# Fitting a nanobody to the helices of ribonuclease VapC

How do you grip a surface that is both oily and charged? Our site on ribonuclease VapC, from an Armatimonadota bacterium, is mostly helical, with leucines, alanines and a methionine lying among lysines and glutamates. A binder has to cover the nonpolar patches without stranding the charges beside them.

Here is the target: MSQNEFILDSYAMLVFLQKEPGYGRVEALLKRAMSGEVKLHISAINMAEVQYYVIRRGRDAAKILAALEALPFRVESADSYIPAAVELKAKYGIPLPDCFAAAVAQDLKCPLVTGDREFRKLGEAVTVEWLR

And here is our starting nanobody: QVQLQESGGGLVQAGGSLRLSCAASGTLPSNSVMGWYRQAPGKEREFVAAIAWNGKAAYADSVKGRFTISRDNAKNTVYLQMNSLKPEDTAVYYCAVWRLRFSTGGFEEYWGQGTQVTVSS

Modelled complex:
């Protein structure tokens, strides 16, 4: 069971970076992680989505990418989650990057923090903390 | 407020080496990044290298393999070891510290005054 661990997906990270509704919760989690109170995880696949967004927007990409690297995340390797992500994709039909976030959440038994409505399709397979 | 003091610039022959240092005043948050930018005459300021507090470093393609960034968290100091210098490395080198701003988005950032590096042929 999760005690003070959370999984963030690309939705949550982009909400924080763009200061969109829900950013306050992500900000609070990041502050608690900086102090060591909680552990934050993100799939390498979802981190790649955030990095793609940053590079595509162009402005100061190297600066933003370095700042993301400084954030207190455990980046979960994609390789070990491929079988679980594929099974989730086959069963629920959500986008594959979302399946990696869900697979990490299932494995670590901790809440997935997101506002991406695709995760509704998972029902009780993953505990979701909704940003909206 | 964070104030940045660069040192170590100068004139060097092509193929030579220089080591830049930059000390930051005050206490930096653990999510801060320290790094270097450079600006040659008539060009825009460009990224050179950055290092997170946990030691993870990033480099511009033009300097990979020749430059090494490091930091001493106890001294709030960042270093740039520049080897195999080329005339195109000639620029004013600026130390910078930045982090993602939690309350308003964007960056909290601080810049040094710059130190001149000149590489002669």
């Amino acid at each position: 069971m999760s005690q003070n661990e959370f999984i963030l997906d690309s939705y949550a990270m982009l909400v924080f970076l763009q200061k969109e509704p829900g950013y306050g919760r992500v900000e609070a989690l990041l502050k608690r992680a900086m102090s060591g109170e909680v552990k934050l995880h993100i799939s390498a696949i979802n981190m790649a989505e955030v990095q793609y967004y940053v590079i595509r927007r162009g402005r100061d990409a190297a600066k933003i990418l370095a700042a993301l690297e400084a954030l207190p995340f455990r980046v979960e390797s994609a390789d070990s989650y491929i079988p679980a992500a594929v099974e989730l994709k086959a069963k629920y039909g959500i986008p594959l990057p979302d399946c990696f976030a869900a697979a990490v959440a299932q494995d670590l038994k901790c809440p997935l923090v997101t506002g991406d409505r695709e995760f509704r399709k998972l029902g009780e397979a993953v505990t979701v903390e909704w940003l909206r | 407020q964070v104030q940045l003091q660069e040192s170590g610039g100068g004139l060097v022959q092509a193929g030579g080496s220089l080591r830049l240092s930059c000390a930051a005043s005050g206490t930096l948050p653990s999510n801060s990044v320290m790094g270097w930018y450079r600006q040659a005459p008539g060009k825009e300021r460009e990224f050179v290298a950055a290092i997170a507090w946990n030691g993870k470093a990033a480099y511009a393609d033009s300097v990979k393999g020749r430059f090494t960034i490091s930091r001493d968290n106890a001294k709030n100091t960042v270093y740039l070891q520049m080897n195999s210098l080329k005339p195109e490395d000639t620029a004013v080198y600026y130390c910078a510290v930045w982090r993602l701003r939690f309350s308003t988005g964007g960056f909290e950032e601080y810049w040094g005054q710059g130190t001149q590096v000149t590489v002669s042929s």

Residues are numbered sequentially along each chain, without an antibody numbering scheme. Every structure and outcome here is computed, and nothing is measured. At each step, a script makes one substitution in the working design, the best so far, and we compare the two.

## 1. F102N

We begin in the binder's CDR3, where Phe102 rests against target Phe16, Glu27, Lys31 and Met34. F102N makes predicted binding weaker, so phenylalanine stays. Asparagine holds on to Glu27 alone. A small polar amide is probably a poor cover for this largely nonpolar patch.

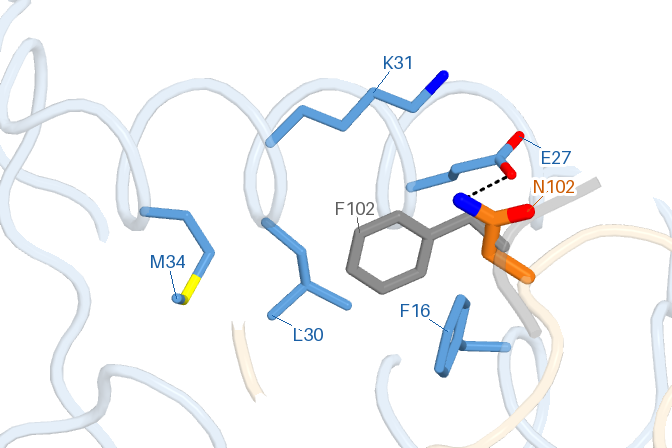
F102N beside target Phe16, Glu27, Leu30, Lys31 and Met34, with the old side chain gray, the new one orange and the target blue. The close-ups each come from a single predicted structure, whose polar contacts are dashed; only those that persist from model to model count as bonds in the text.

## 2. T104Y

Two residues along, Thr104 just grazes target Lys19. Given T104Y, the variant is expected to roughly equal the working design, and we keep threonine. Tyrosine only brushes Lys19 and target Tyr23, so its ring apparently finds little to settle against.

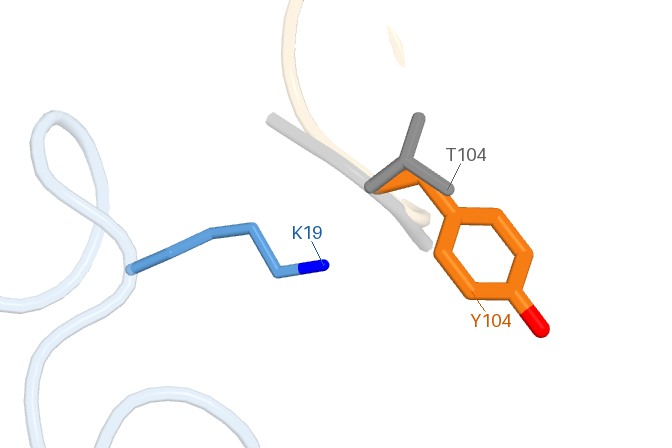
T104Y near target Lys19.

## 3. A58R

Now to CDR2, where Ala58 has no lasting contact with the target. As a result of A58R, predicted affinity is gained, and this becomes the working design.

Arginine lies against target Ala62 and Leu65 and forms a salt bridge with Glu69. Meanwhile, binder Lys56 gives up its own bridge to Glu69, and binder Trp53 stops packing against target Ala70. The likely advantage is that one long side chain both covers the helix and pairs with its charge.

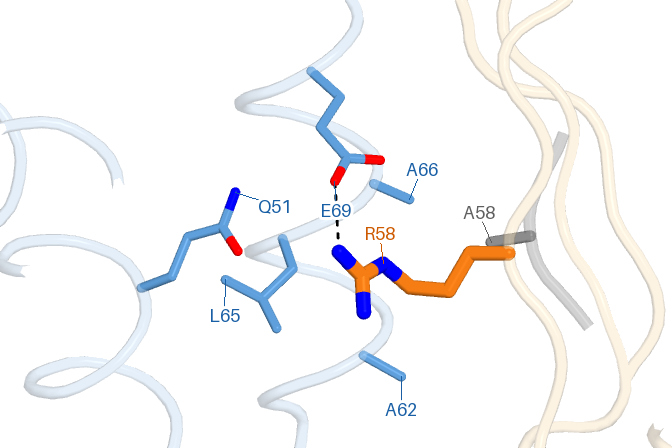
A58R with target Gln51, Ala62, Leu65, Ala66 and Glu69.

## 4. N54I

Also in CDR2, Asn54 makes only glancing contact with target Glu69. N54I makes binding about the same in the prediction, so asparagine stays. Isoleucine finds no consistent partner, which suggests that a nonpolar group has nothing to cover here.

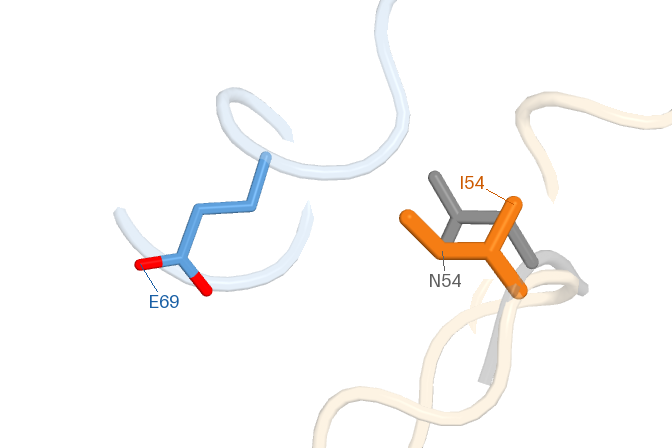
N54I near target Glu69.

## 5. T104L

Back to the binder's Thr104 and its faint touch on target Lys19. With T104L, we expect binding to match the working design, which stands. Leucine also skims Lys19, while binder Phe102 loses touch with target Leu71. As with tyrosine, the extra bulk seems to sit outside the main interface.

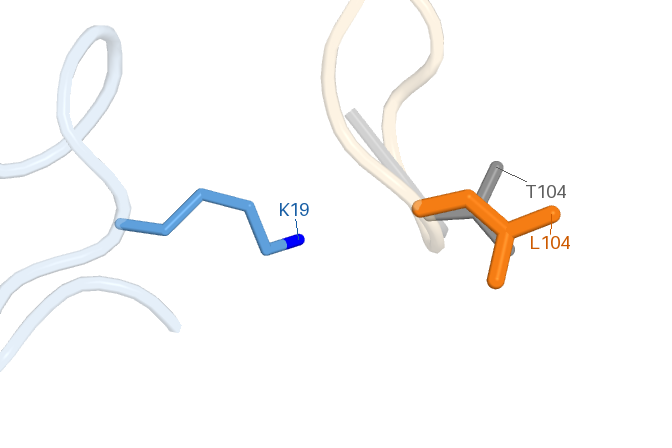
T104L near target Lys19.

## 6. S32D

In CDR1, Ser32 has no regular partner on the target. S32D brings a gain in predicted affinity, and we carry it forward.

The aspartate itself hardly reaches target Ala70. But binder Asn31 now hydrogen-bonds to the Ala70 backbone, and Trp53 packs against that alanine again, while binder Phe102 loses a backbone hydrogen bond to target Tyr23 and its contact with Leu71. The benefit may be indirect, coming from how the neighboring residues are positioned.

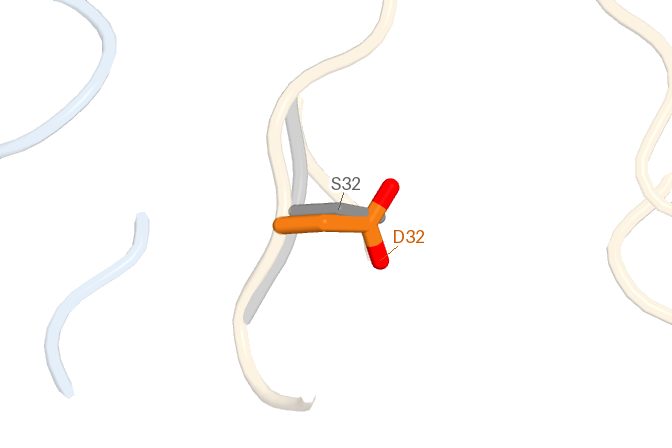
S32D, with no target residue near enough to be drawn.

## 7. F107I

Phe107, in CDR3, lies against target Lys63 and Ile64. F107I makes modelled binding weaker, and we set it aside.

Isoleucine only skims target Lys63 and Ala67. Binder Tyr37 picks up target Asp60 and Lys63, and Leu100 picks up Leu71, but binder Arg58 and Phe102 both shed contacts. A short, branched side chain probably cannot span the surface that the flat ring covers.

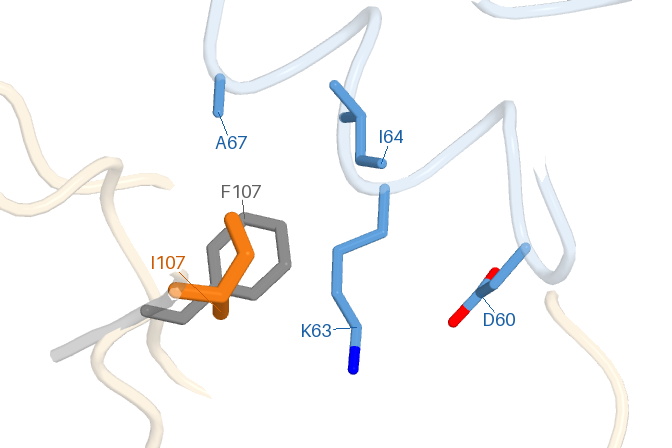
F107I among target Asp60, Lys63, Ile64 and Ala67.

## 8. F102L

The binder's Phe102 now touches target Phe16, Glu27, Leu30, Lys31 and Met34. Given F102L, the variant is expected to surpass the working design, and it takes over.

Leucine keeps all of these except Glu27, and its backbone hydrogen-bonds to target Lys19, while binder Ser103 loses its backbone bonds to Lys19 and Glu27. Compare this with asparagine: the patch seems to need a nonpolar side chain, though not necessarily a ring.

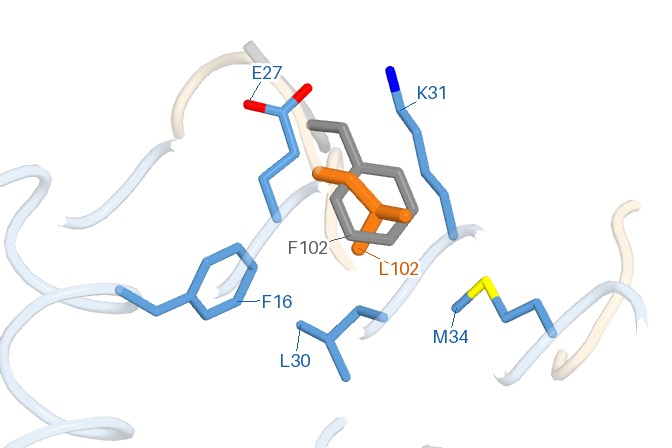
F102L among target Phe16, Glu27, Leu30, Lys31 and Met34.

## 9. S103P

Next door, Ser103 is left lightly touching target Tyr23 and Glu27. As a result of S103P, predicted affinity is lost, so serine stays.

Proline only grazes target Glu27 and Lys31. The backbone hydrogen bond to target Lys19 passes from binder Leu102 to Thr104, and binder Leu100 gains target Leu71. Proline restricts the backbone and lacks both an amide hydrogen and a hydroxyl, any of which could matter here.

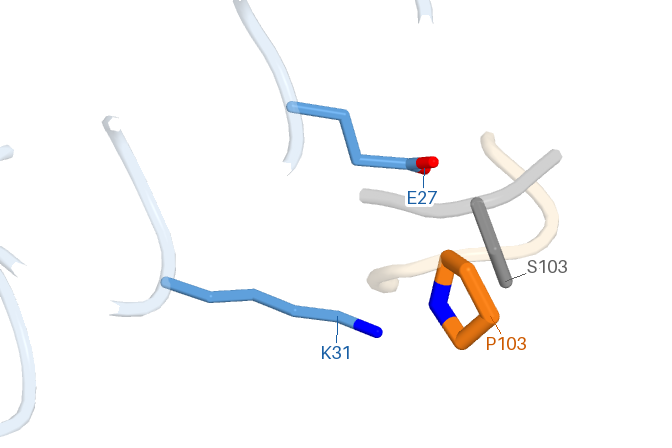
S103P near target Glu27 and Lys31.

## 10. L100I

Leu100, in CDR3, sits against target Ala67. L100I makes binding weaker in the model, and we keep leucine.

Notice that isoleucine actually touches more: target Phe16, Leu17, Ala67 and Leu68. Binder Tyr37 also gains target Asp60 and Lys63. However, binder Asn31 loses its bond to Ala70, and binder Leu102 lets go of Phe16 and Lys19. Branching closer to the backbone may shift the loop at its neighbors' expense.

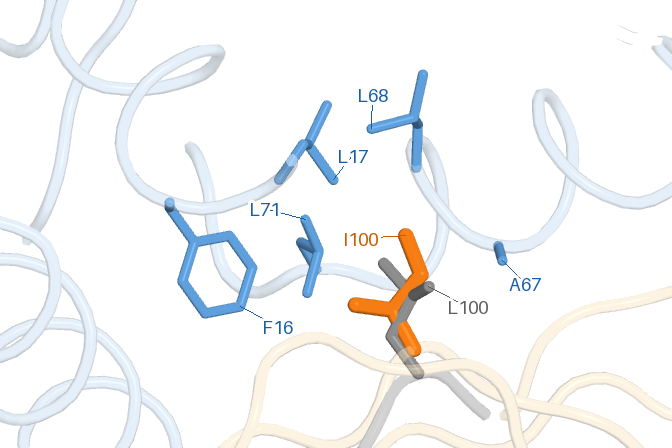
L100I among target Phe16, Leu17, Ala67, Leu68 and Leu71.

## 11. W53F

In CDR2, Trp53 packs against target Ala70 and hydrogen-bonds to its backbone. Given W53F, the variant is expected to fall short of the working design, so tryptophan stays. Phenylalanine, which is smaller and lacks the indole NH, keeps neither interaction. That loss may contribute, though one substitution cannot establish the cause.

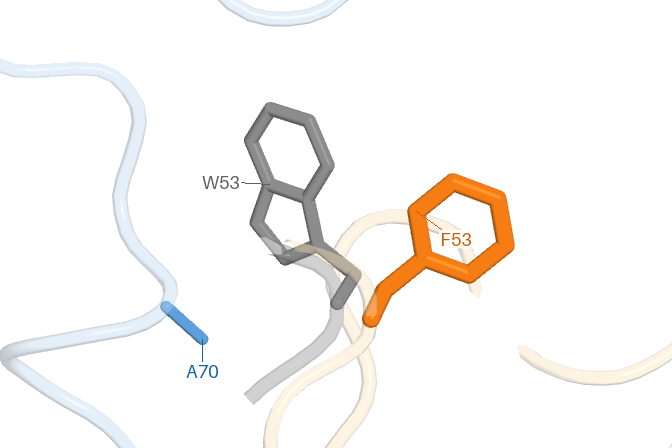
W53F near target Ala70.

## 12. F107Y

We return to binder Phe107, against target Lys63 and Ile64. With F107Y, predicted affinity is neither gained nor lost, and phenylalanine remains.

Tyrosine preserves both contacts and adds a hydrogen bond to the Ile64 backbone. Binder Tyr37, Leu100 and Thr104 gain contacts, while Arg58 loses its packing against target Glu69. Taken with the isoleucine result, this suggests that the ring is what counts.

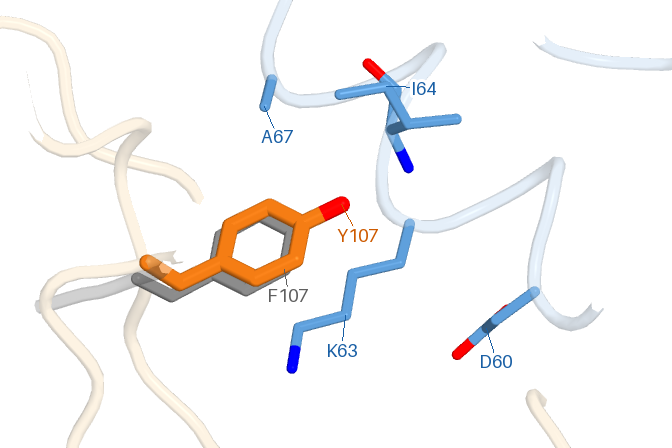
F107Y among target Asp60, Lys63, Ile64 and Ala67.

## 13. G105P

Gly105, in CDR3, only brushes target Lys19. G105P makes predicted binding stronger, and it joins the working design.

Proline rests against Lys19, and the backbone hydrogen bond to that lysine moves from binder Leu102 to Arg101. Binder Leu100 gains target Leu17, and Leu102 trades target Leu30 for Glu27. The ring plausibly offers a surface to the lysine's hydrocarbon stem while steadying a flexible loop.

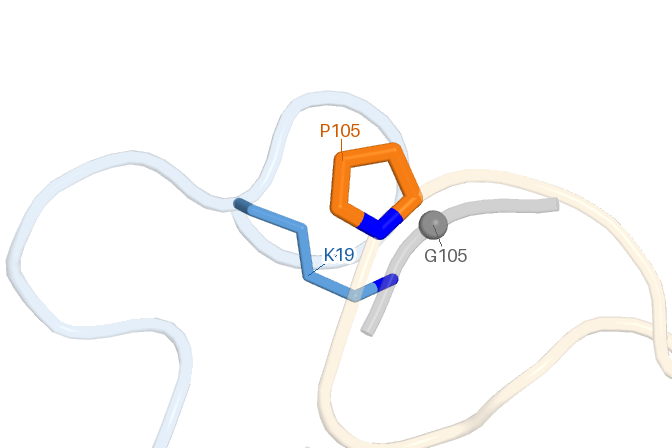
G105P beside target Lys19.

## 14. N31D

In CDR1, Asn31 touches target Met34 and hydrogen-bonds to the backbone of Ala70. With N31D, we expect binding to fall below the working design, so asparagine stays. Aspartate keeps Met34 but loses the bond, probably because a carboxylate cannot donate a hydrogen to a backbone carbonyl.

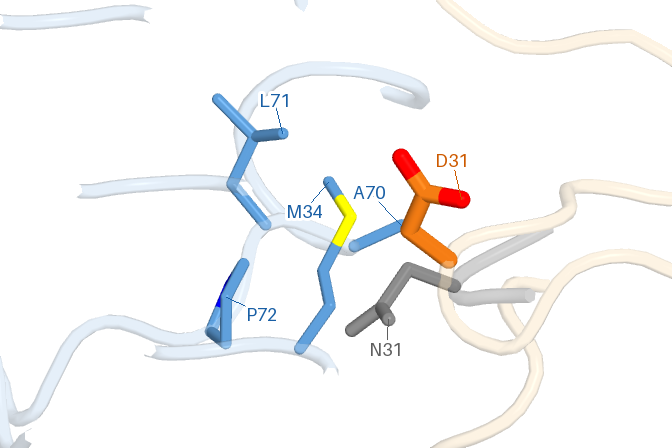
N31D with target Met34, Ala70, Leu71 and Pro72.

## 15. W53R

Consider binder Trp53 again, packed against and hydrogen-bonded to target Ala70. W53R leaves predicted affinity essentially unchanged, and we keep tryptophan.

Arginine makes no persistent contact, although binder Leu100 gains target Leu68. So arginine and phenylalanine both give up Ala70, yet only phenylalanine fares worse. The contacts do not clearly explain the difference.

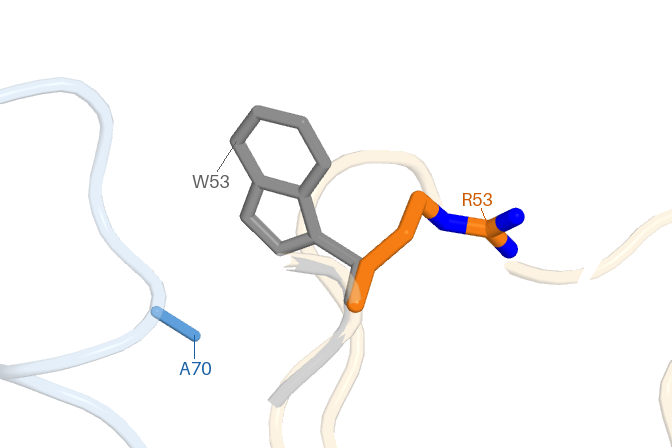
W53R near target Ala70.

## 16. N54R

The binder's Asn54 now hydrogen-bonds to the backbone of target Glu69. N54R makes binding about the same in the prediction, and asparagine remains. Arginine forms no stable contact, despite the nearby negative charge. As with isoleucine, this position seems to contribute little.

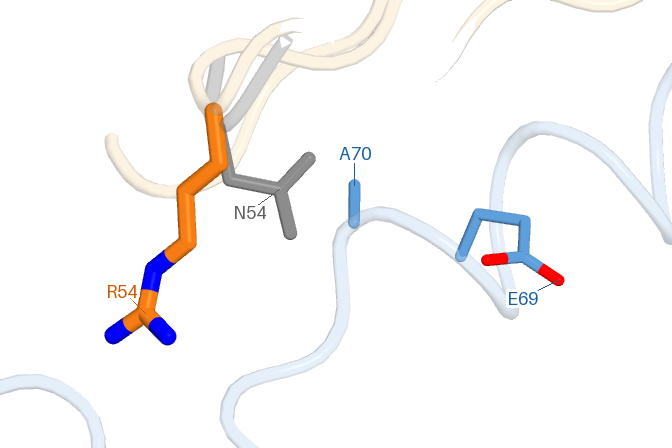
N54R near target Glu69 and Ala70.

## What this target wants

The best design carries S32D/A58R/F102L/G105P. Its modelled interface is confident, and it is predicted to bind far better than the starting nanobody.

Here is its sequence: QVQLQESGGGLVQAGGSLRLSCAASGTLPSNDVMGWYRQAPGKEREFVAAIAWNGKARYADSVKGRFTISRDNAKNTVYLQMNSLKPEDTAVYYCAVWRLRLSTPGFEEYWGQGTQVTVSS

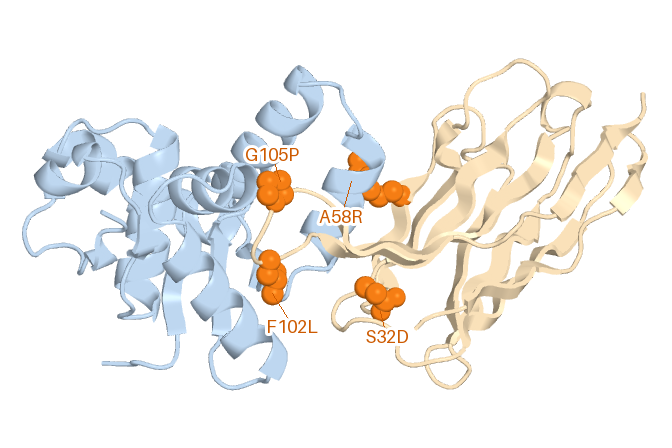
The final complex, with the target pale blue, the binder pale orange and the side chains that differ from the start as orange spheres.

Along the target helix from Ala62 to Ala70, the predictions favor an arginine at binder position 58, to cover the helix and pair with Glu69, and an aromatic ring at 107, against Lys63 and Ile64. Binder Val33, Phe47, Ala52, Trp98 and Glu109 also contact this helix, but go untested. At its end, they favor Asn31 as a hydrogen-bond donor to target Ala70, apparently helped by Asp32. Position 53 does about as well with arginine as with tryptophan.

Across the neighboring surface, they favor leucine at binder position 100, against target Leu17 and Ala67; leucine at 102, against Phe16, Lys31 and Met34; and proline at 105, against Lys19. Serine at 103 ends up hydrogen-bonded to target Tyr23 and Glu27. Binder positions 54 and 104 are indifferent to the substitutions tried.

The predictions disfavor aspartate at 31, phenylalanine at 53, isoleucine at 100 or 107, asparagine at 102 and proline at 103. Overall, they favor nonpolar side chains shaped to each patch, with charges and hydrogen-bond donors placed where the target offers a partner.